# Fitting a nanobody to a leucine-rich repeat surface

A surface that mixes hydrophobic side chains with exposed backbone poses a double chemical problem. A binder must cover the nonpolar groups closely while supplying hydrogen bonds to the peptide groups from which it displaces water. Such a site was presented by a BspA family leucine-rich repeat surface protein from Olsenella sp. AM30-3LB, whose sequence here may represent a single domain.

Target sequence: HFDTSQVTDMRWMFRGCESLTSLDVSSFDTSEVTDMDYMFYDCRSLTLLDVSHFDTSKVTSMRNMFYDCSSLNKITFGDKFVIN

The starting binder was a nanobody (VHH): QVQLVESGGGSVQAGGSLRLSCAASGSISSIRAMGWFRQAPGKEREGVAALLPGFGLKYYADSVKGRFTVSLDNAKNTVYLQMNSLKPEDTALYYCAAFQNKEIELGVESAYDYWGQGTQVTVSA

In silico complex, binder last:
Amino acid sequence: HFDTSQVTDMRWMFRGCESLTSLDVSSFDTSEVTDMDYMFYDCRSLTLLDVSHFDTSKVTSMRNMFYDCSSLNKITFGDKFVIN
Amino acid sequence: QVQLVESGGGSVQAGGSLRLSCAASGSISSIRAMGWFRQAPGKEREGVAALLPGFGLKYYADSVKGRFTVSLDNAKNTVYLQMNSLKPEDTALYYCAAFQNKEIELGVESAYDYWGQGTQVTVSA
Repeated sequence: HFDTSQVTDMRWMFRGCESLTSLDVSSFDTSEVTDMDYMFYDCRSLTLLDVSHFDTSKVTSMRNMFYDCSSLNKITFGDKFVIN
Repeated sequence: QVQLVESGGGSVQAGGSLRLSCAASGSISSIRAMGWFRQAPGKEREGVAALLPGFGLKYYADSVKGRFTVSLDNAKNTVYLQMNSLKPEDTALYYCAAFQNKEIELGVESAYDYWGQGTQVTVSA
């Protein structure tokens, strides 16, 4: 369990996690995050991702958040996952 | 309501190319994914390609990888399917689809909320 309640920048957070087949981010508090660019860059083995707990209301950029996630085919978004 | 209008279908000989277009209009601000599906005579509709706008994620069915490319023009709200090295088995009615809901499985048609009328692609030997 990471306390992310004051984190504002999650750019590149899981960059290059090429071997991960699963990733549990359900404990992340994203309510103060402003930037998620490339957050899951190159997570090539990840097949699904549950981001239903993400609050993106303060996020100003999500450029290429799933870039090169070549195995990813199922994503769950939450009610607070807005795209600006 | 989202409206999707496909165009660019036609007849081509094997080895040829076609570019399909799908223009989106209406309540488009919350579209999370757009994709292409196809249905050959006597077969189930299957996913061909999809993308999540802005997120850098593209999906391709194994049967079209390396030959088809999906892309988006945000200014025109139009998704394209560039089809190269076409084969007779690519003959099908091609549909554009859009997703706005919470859970997407990119190649699975039940995940998509809005559909176009389809455009015919015929590839002769």

All structures and binding outcomes described here were predicted by computation, and none was measured. Residues are numbered sequentially along each chain, not by an antibody scheme. Every residue cited from 62 to 83 belongs to the target, and all others belong to the binder.

In the starting model, the binder's CDR3 loop ran along the target, with Lys102, Ile104 and Leu106 making backbone hydrogen bonds to Phe77, Ile75 and Asn73, respectively. Glu103 formed a salt bridge with target Lys74. From CDR2, Phe55 and Leu57 lay against a largely hydrophobic patch around target Phe66, while Arg32 of CDR1 rested on Phe77. Each trial mutated the best design so far, called the parent.

## The CDR3 strand and the CDR2 patch

Trial 1 made the CDR3 mutation K102L, which ranked about level with the parent. Lysine had formed a salt bridge with target Asp79. Leucine gave this up and packed against Phe77, keeping the backbone hydrogen bond to that residue. An exposed ion pair often contributes little because water solvates both partners well, so the exchange may have been an even one. The parent was retained.

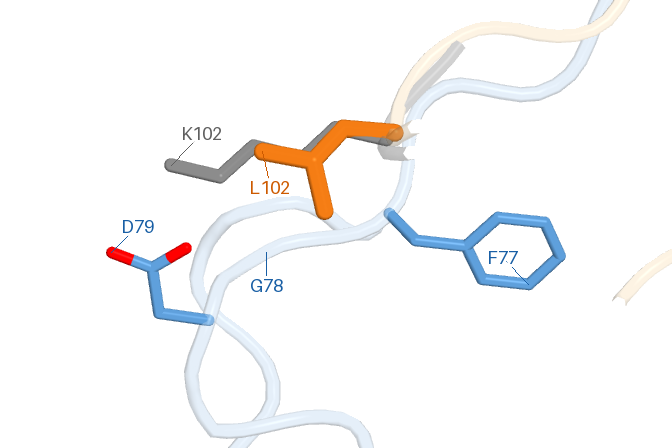
K102L beside target Phe77, Gly78 and Asp79, with the old side chain in gray, the new one in orange and target residues in blue. Dashes in these pictures mark polar contacts in a single prediction; only those that persist from model to model count as bonds in the text.

Trial 2 tested L106F, farther along CDR3, and the score was again essentially unchanged. Phenylalanine preserved the packing and backbone bond at target Asn73 and also reached Leu72. However, binder Leu57 lost its own contact with Leu72, so the ring may only have taken over surface that was already covered. The starting design remained the parent.

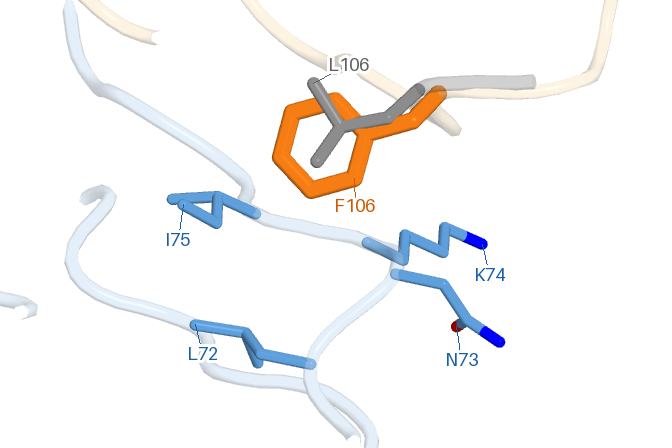
L106F with target Leu72, Asn73, Lys74 and Ile75.

In trial 3, F55L+K102L+L106F was superior by the score. Leu55 in CDR2 retained the backbone bonds to target Met65 and Phe66 and still packed on Met62, Phe66 and Ile83, although the former ring's packing on Met65 and Phe81 disappeared. Leu102 touched Phe77 and Gly78, and Phe106 extended to Ile75. Two of these mutations had been neutral separately, but F55L was not tested alone, so the gain could have come from it or from the combination. All three were carried forward.

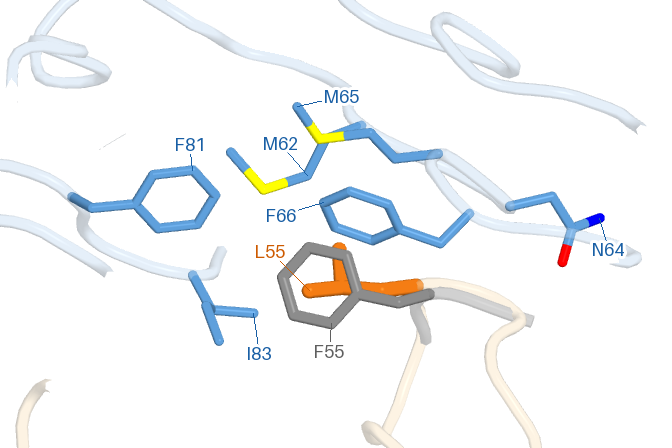
F55L with target Met62, Met65, Phe66, Phe81 and Ile83.

Trial 4 introduced L57F in CDR2, and the design ranked higher. Leucine had contacted target Phe66 and Leu72; phenylalanine kept both and added Cys69. Nearby, binder Leu55 picked up Met65, and Leu52 moved from Phe66 to Phe77. The broad ring probably covered this nonpolar patch more completely, enough to offset the loss of a backbone bond between binder Gly54 and target Asn64. This variant became the parent.

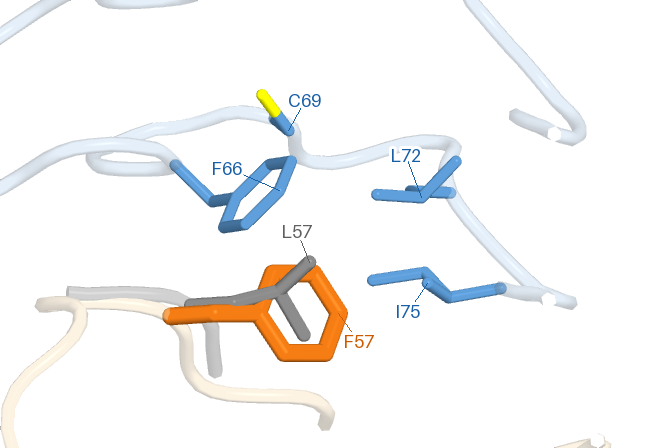
L57F with target Phe66, Cys69, Leu72 and Ile75.

Trial 5, F57I, ranked far lower and was discarded. Isoleucine packed only on target Phe66, abandoning Cys69 and Leu72, and binder Phe106 lost Ile75. Isoleucine is strongly hydrophobic, but it is shorter than phenylalanine and branches next to the backbone. The result suggested that reach and shape mattered here as well as nonpolar character.

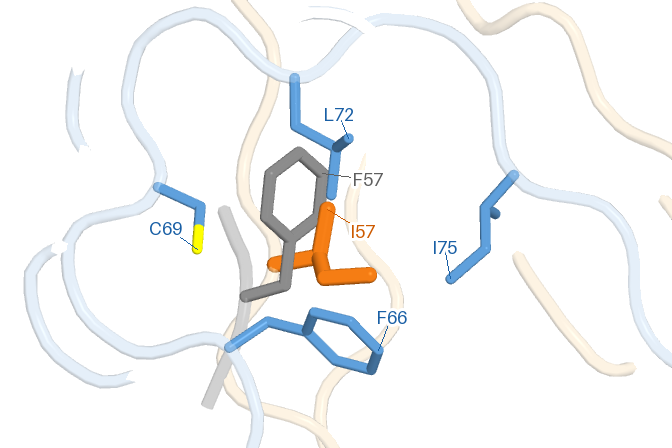
F57I with target Phe66, Cys69, Leu72 and Ile75.

For trial 6, the combination F57I+L102V+I104F proved inferior by the score. This time Ile57 reached Phe66, Cys69 and Leu72, just as the ring had. The shorter Val102 lost target Gly78, and Phe104 kept the backbone bond to Ile75 without gaining any packing from its added bulk. The decline was milder than with F57I alone, perhaps because the CDR2 patch stayed covered, but the three effects could not be separated. The parent stood.

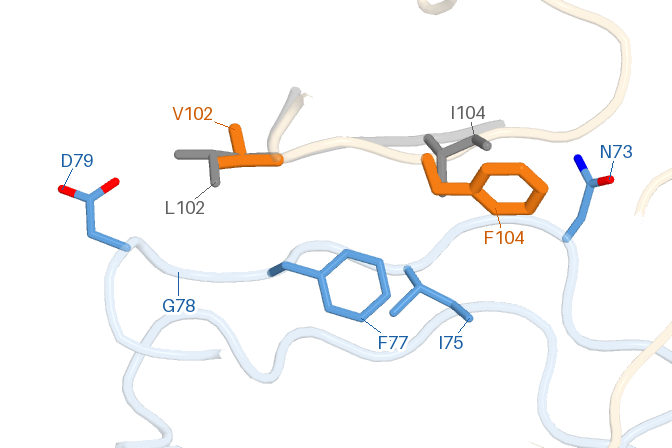
L102V and I104F with target Asn73, Ile75, Phe77, Gly78 and Asp79.

## The CDR2 turn and the middle of the CDR3 strand

Trial 7 applied L52E+L55N+G56L to CDR2, and the variant ranked far lower. No reliable binding pose emerged, so its contacts could not be read. In the parent, Leu52 had rested on target Phe77, Leu55 had occupied the hydrophobic patch, and Gly56 had only grazed the surface. Placing a charge and an amide against nonpolar groups would be expected to cost hydration energy, and replacing glycine could have strained the turn. Any of these might have been responsible, and none was kept.

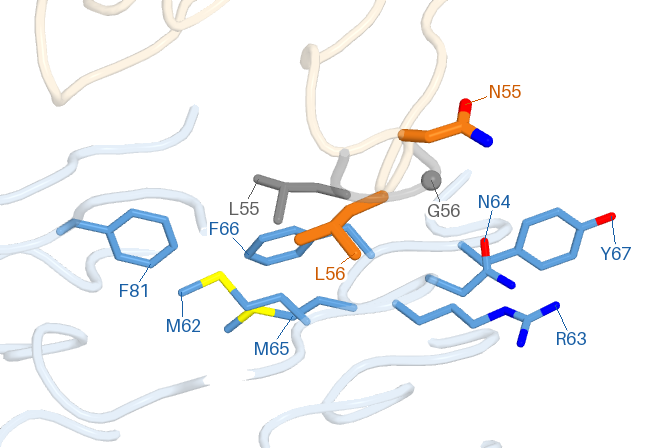
L55N and G56L, with the variant laid onto the parent's pose, beside target Met62, Asn64, Met65, Phe66, Tyr67 and Phe81.

The CDR3 mutation of trial 8, I104T, was inferior to the parent by the score and was dropped. Threonine preserved the backbone bond to target Ile75, and the only loss was indirect, between binder Leu52 and target Phe77. Threonine shares isoleucine's branching but is smaller and carries a hydroxyl, which may have suited the neighborhood of Ile75 and Phe77 less well.

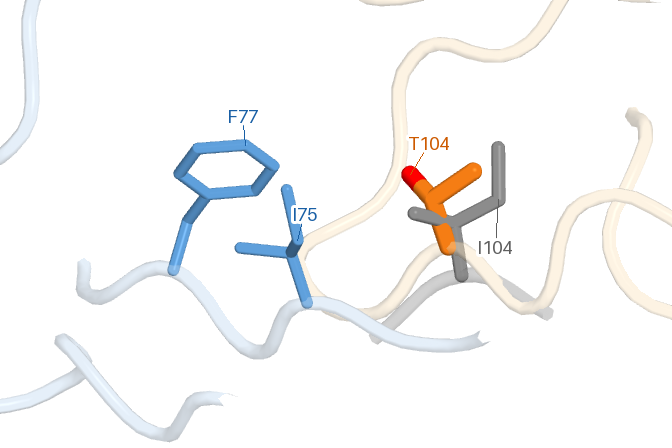
I104T with target Ile75 and Phe77.

With L55A in trial 9, the design ranked lower. Alanine maintained the backbone bonds to target Met65 and Phe66, but packed on Phe66 alone, losing Met62, Met65, Phe81 and Ile83. Backbone pairing apparently could not make up for the uncovered hydrophobic surface. Leu55 was retained.

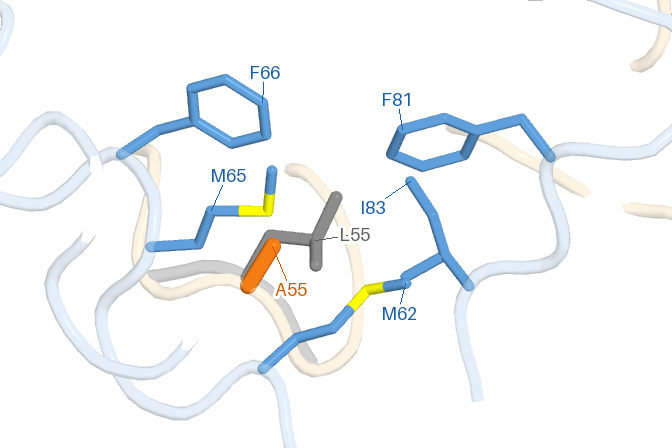
L55A with target Met62, Met65, Phe66, Phe81 and Ile83.

Trial 10 examined I104V, which ranked lower. Valine kept the backbone bond to target Ile75 and even gained packing on it, so the contacts did not explain the decline. Because valine is nonpolar, polarity could not account for both this result and that of threonine. Both residues are smaller than isoleucine, which pointed tentatively to side-chain volume. Ile104 stayed.

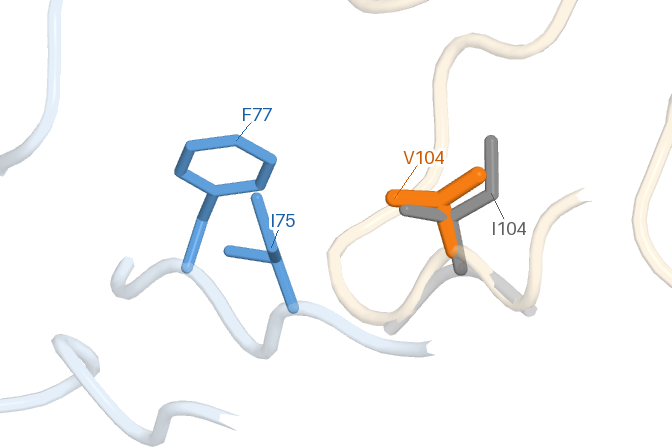
I104V with target Ile75 and Phe77.

## The loop flanks and the aromatic contacts

Trial 11 combined S30G+E109P+D113Q, one mutation in CDR1 and two in CDR3, and ranked higher. None of these positions held a steady target contact before or after. Elsewhere, binder Phe99 gained packing on target Phe77, and Ile104 on Ile75. Proline restricts the backbone, glycine frees it, and the set removed two negative charges, so an indirect effect on loop shape or charge was plausible. No mutation could be credited individually, and all three passed into the new parent.

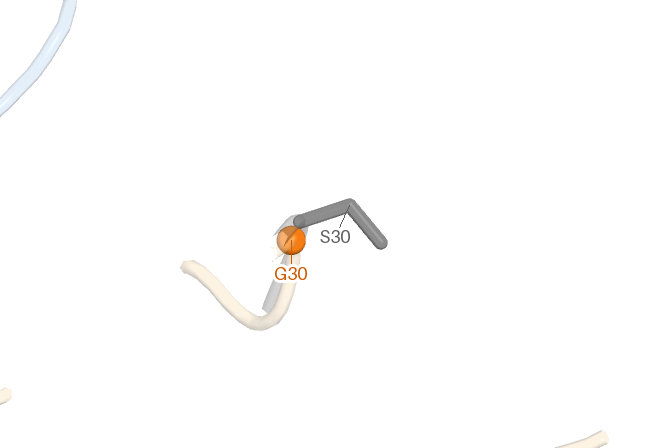
S30G, with no target residue close enough to be drawn.

In trial 12, L55F+F57L+L102F was far inferior by the score and was rejected. Each new side chain touched the same target residues as its predecessor, and Phe55 even added a backbone bond to Tyr67. Binder Leu52 lost Phe77, but the contacts otherwise gave little reason for so large a fall. The mutations reversed both earlier CDR2 changes, consistent with a preference for leucine at 55 and a ring at 57, although Phe102 may also have contributed.

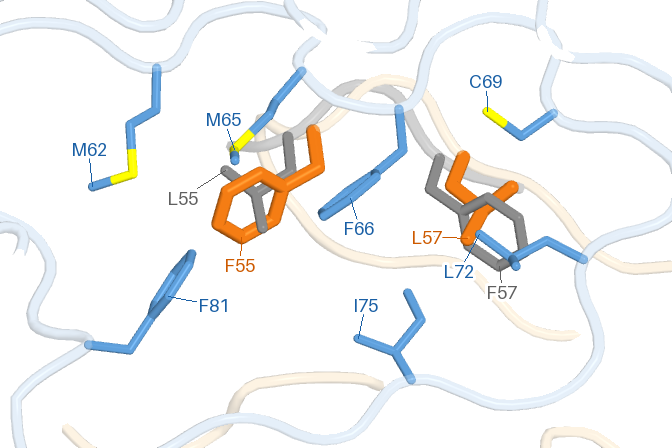
L55F and F57L with target Met62, Met65, Phe66, Cys69, Leu72 and Phe81.

Trial 13 altered CDR3 with F99L+E103H+F106Q, and the result ranked far below the parent. Leu99 no longer reached target Phe77. His103 lost glutamate's salt bridge and packing with Lys74, while Gln106 merely brushed Asn73, losing the backbone bond there and the packing on Ile75. Binder Glu105 formed a substitute salt bridge to Lys74, but this end of the strand appeared to have loosened. The cost could not be divided among the mutations, and the parent was kept.

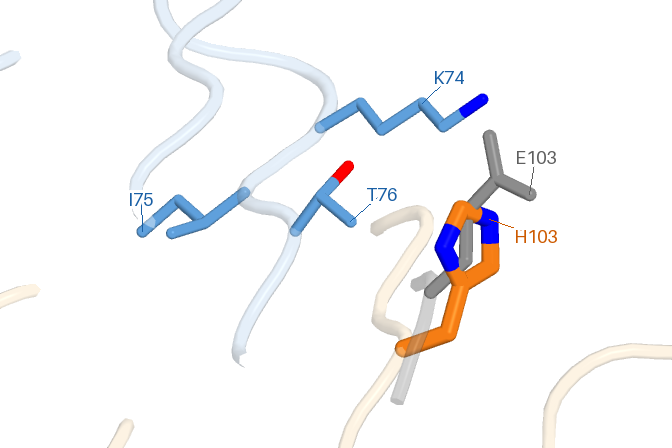
E103H with target Lys74, Ile75 and Thr76.

Trial 14, R32V+L52V+F106K, touched all three loops and was far inferior by the score. The variant had no dependable pose. The parent's Arg32 and Leu52 had both packed on target Phe77, and valines may have been too short to do so. Lys106 would also have put a positive charge near target Lys74 and the nonpolar Ile75. These explanations remained conjectural, and the set was discarded.

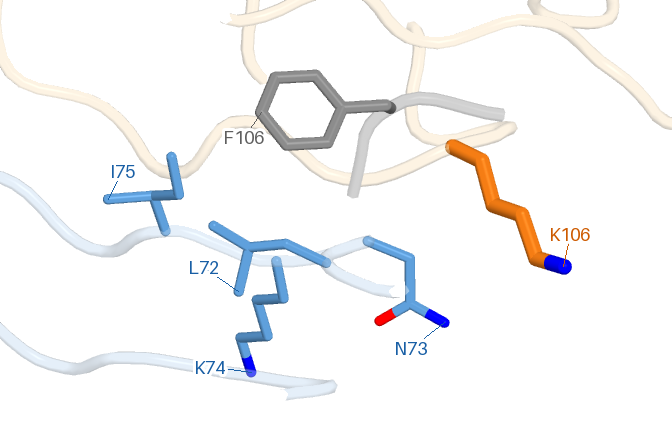
F106K with target Leu72, Asn73, Lys74 and Ile75.

Trial 15 made the single reversion F106L, which ranked far lower. Leucine held on to target Asn73 but lost Ile75, and binder Leu52 and Phe99 both lost Phe77. The opposite exchange had been neutral in trial 2, where the ring had not reached Ile75. Its value therefore seemed to depend on the surrounding residues, and Phe106 was retained.

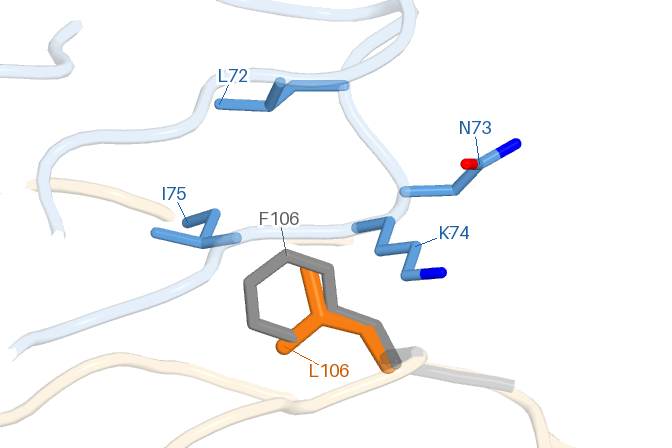
F106L with target Leu72, Asn73, Lys74 and Ile75.

## The surroundings of target Phe77 and Phe66

Trial 16 introduced R32Y+G54Y+Y59M into CDR1 and CDR2, giving a design inferior by the score. Tyr32 made no steady contact, forfeiting arginine's packing on target Phe77 and its hydrogen bond to the Phe81 backbone. Tyr54 and Met59 only skimmed the target, like the residues they replaced. Binder Ile31 gained packing on Phe77, Phe81 and Ile83, but this apparently did not compensate for the combined changes. The parent was unchanged.

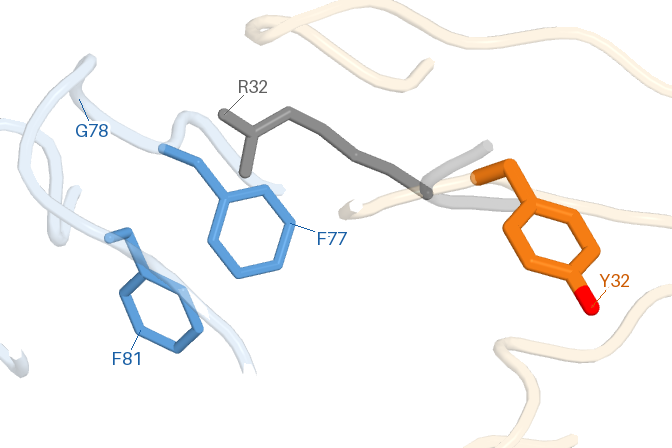
R32Y with target Phe77, Gly78 and Phe81.

Trial 17 repeated F57I on the current parent, and it ranked far lower. As in trial 5, isoleucine kept target Phe66 but lost Cys69 and Leu72. Binder Phe106 picked up Leu72 without rescuing the design. The same outcome in two backgrounds strengthened the case for Phe57, which was kept.

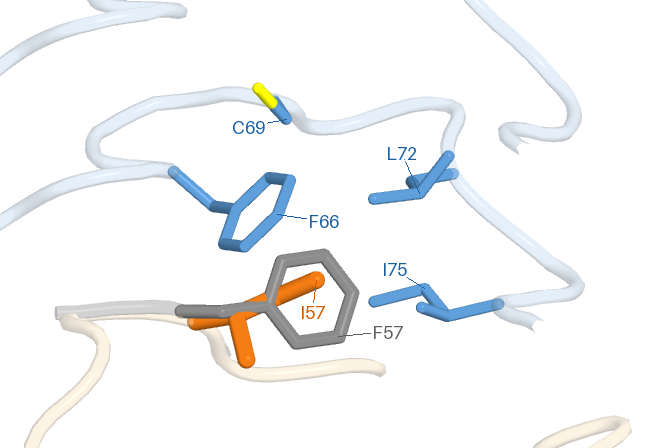
F57I with target Phe66, Cys69, Leu72 and Ile75.

In trial 18, the CDR3 mutation F99T was superior by the score and was adopted. Phenylalanine had packed on target Phe77, whereas threonine made no steady contact. Binder Leu55 and Ile104 now reached Phe77, and Leu52 gained Ile75 as Ile104 released it. Removing the ring may have let these neighbors settle more closely around Phe77, so that giving up one contact improved the fit as a whole.

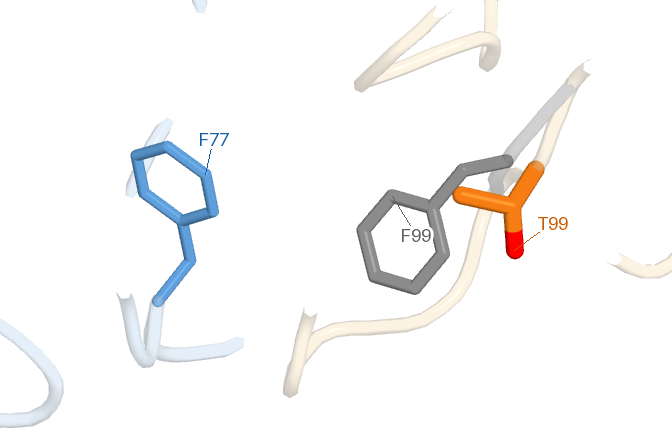
F99T with target Phe77.

## The interface as a whole

The best design was that of trial 18, carrying S30G+F55L+L57F+F99T+K102L+L106F+E109P+D113Q. It ranked far higher than the starting nanobody, and its interface was predicted with confidence.

Final sequence: QVQLVESGGGSVQAGGSLRLSCAASGSISGIRAMGWFRQAPGKEREGVAALLPGLGFKYYADSVKGRFTVSLDNAKNTVYLQMNSLKPEDTALYYCAATQNLEIEFGVPSAYQYWGQGTQVTVSA

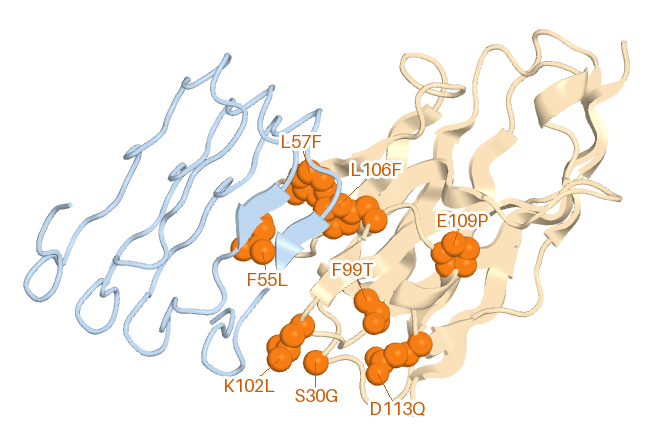
The final complex, with the target in pale blue, the binder in pale orange and side chains that differ from the start as orange spheres.

The predictions favored hydrophobic side chains of particular shapes, supported by backbone pairing. In CDR2, they favored leucine at 55, covering target Met62, Met65, Phe66, Phe81 and Ile83, and phenylalanine at 57, spanning Phe66, Cys69 and Leu72. In CDR3, binder positions 102, 104 and 106 supplied the backbone bonds to Phe77, Ile75 and Asn73. Isoleucine was preferred at 104, and phenylalanine at 106 in the improved background. Leucine suited 102, although alone it was no better than lysine.

Target Phe77 was surrounded by binder Arg32, Leu52, Leu55, Leu102 and Ile104, and the predictions preferred threonine to a ring at 99. Glu103 provided the salt bridge to target Lys74. Arg32, Leu52 and Glu103 were changed only within unsuccessful combinations, so the evidence for keeping them was weaker.

The computed rankings argued against shrinking positions 55, 57, 104 or 106 and, less directly, against polar or charged residues at 52, 55 and 106. They favored a close fit to the target's nonpolar surface, with the backbone hydrogen bonds preserved, over simply adding bulk or contacts.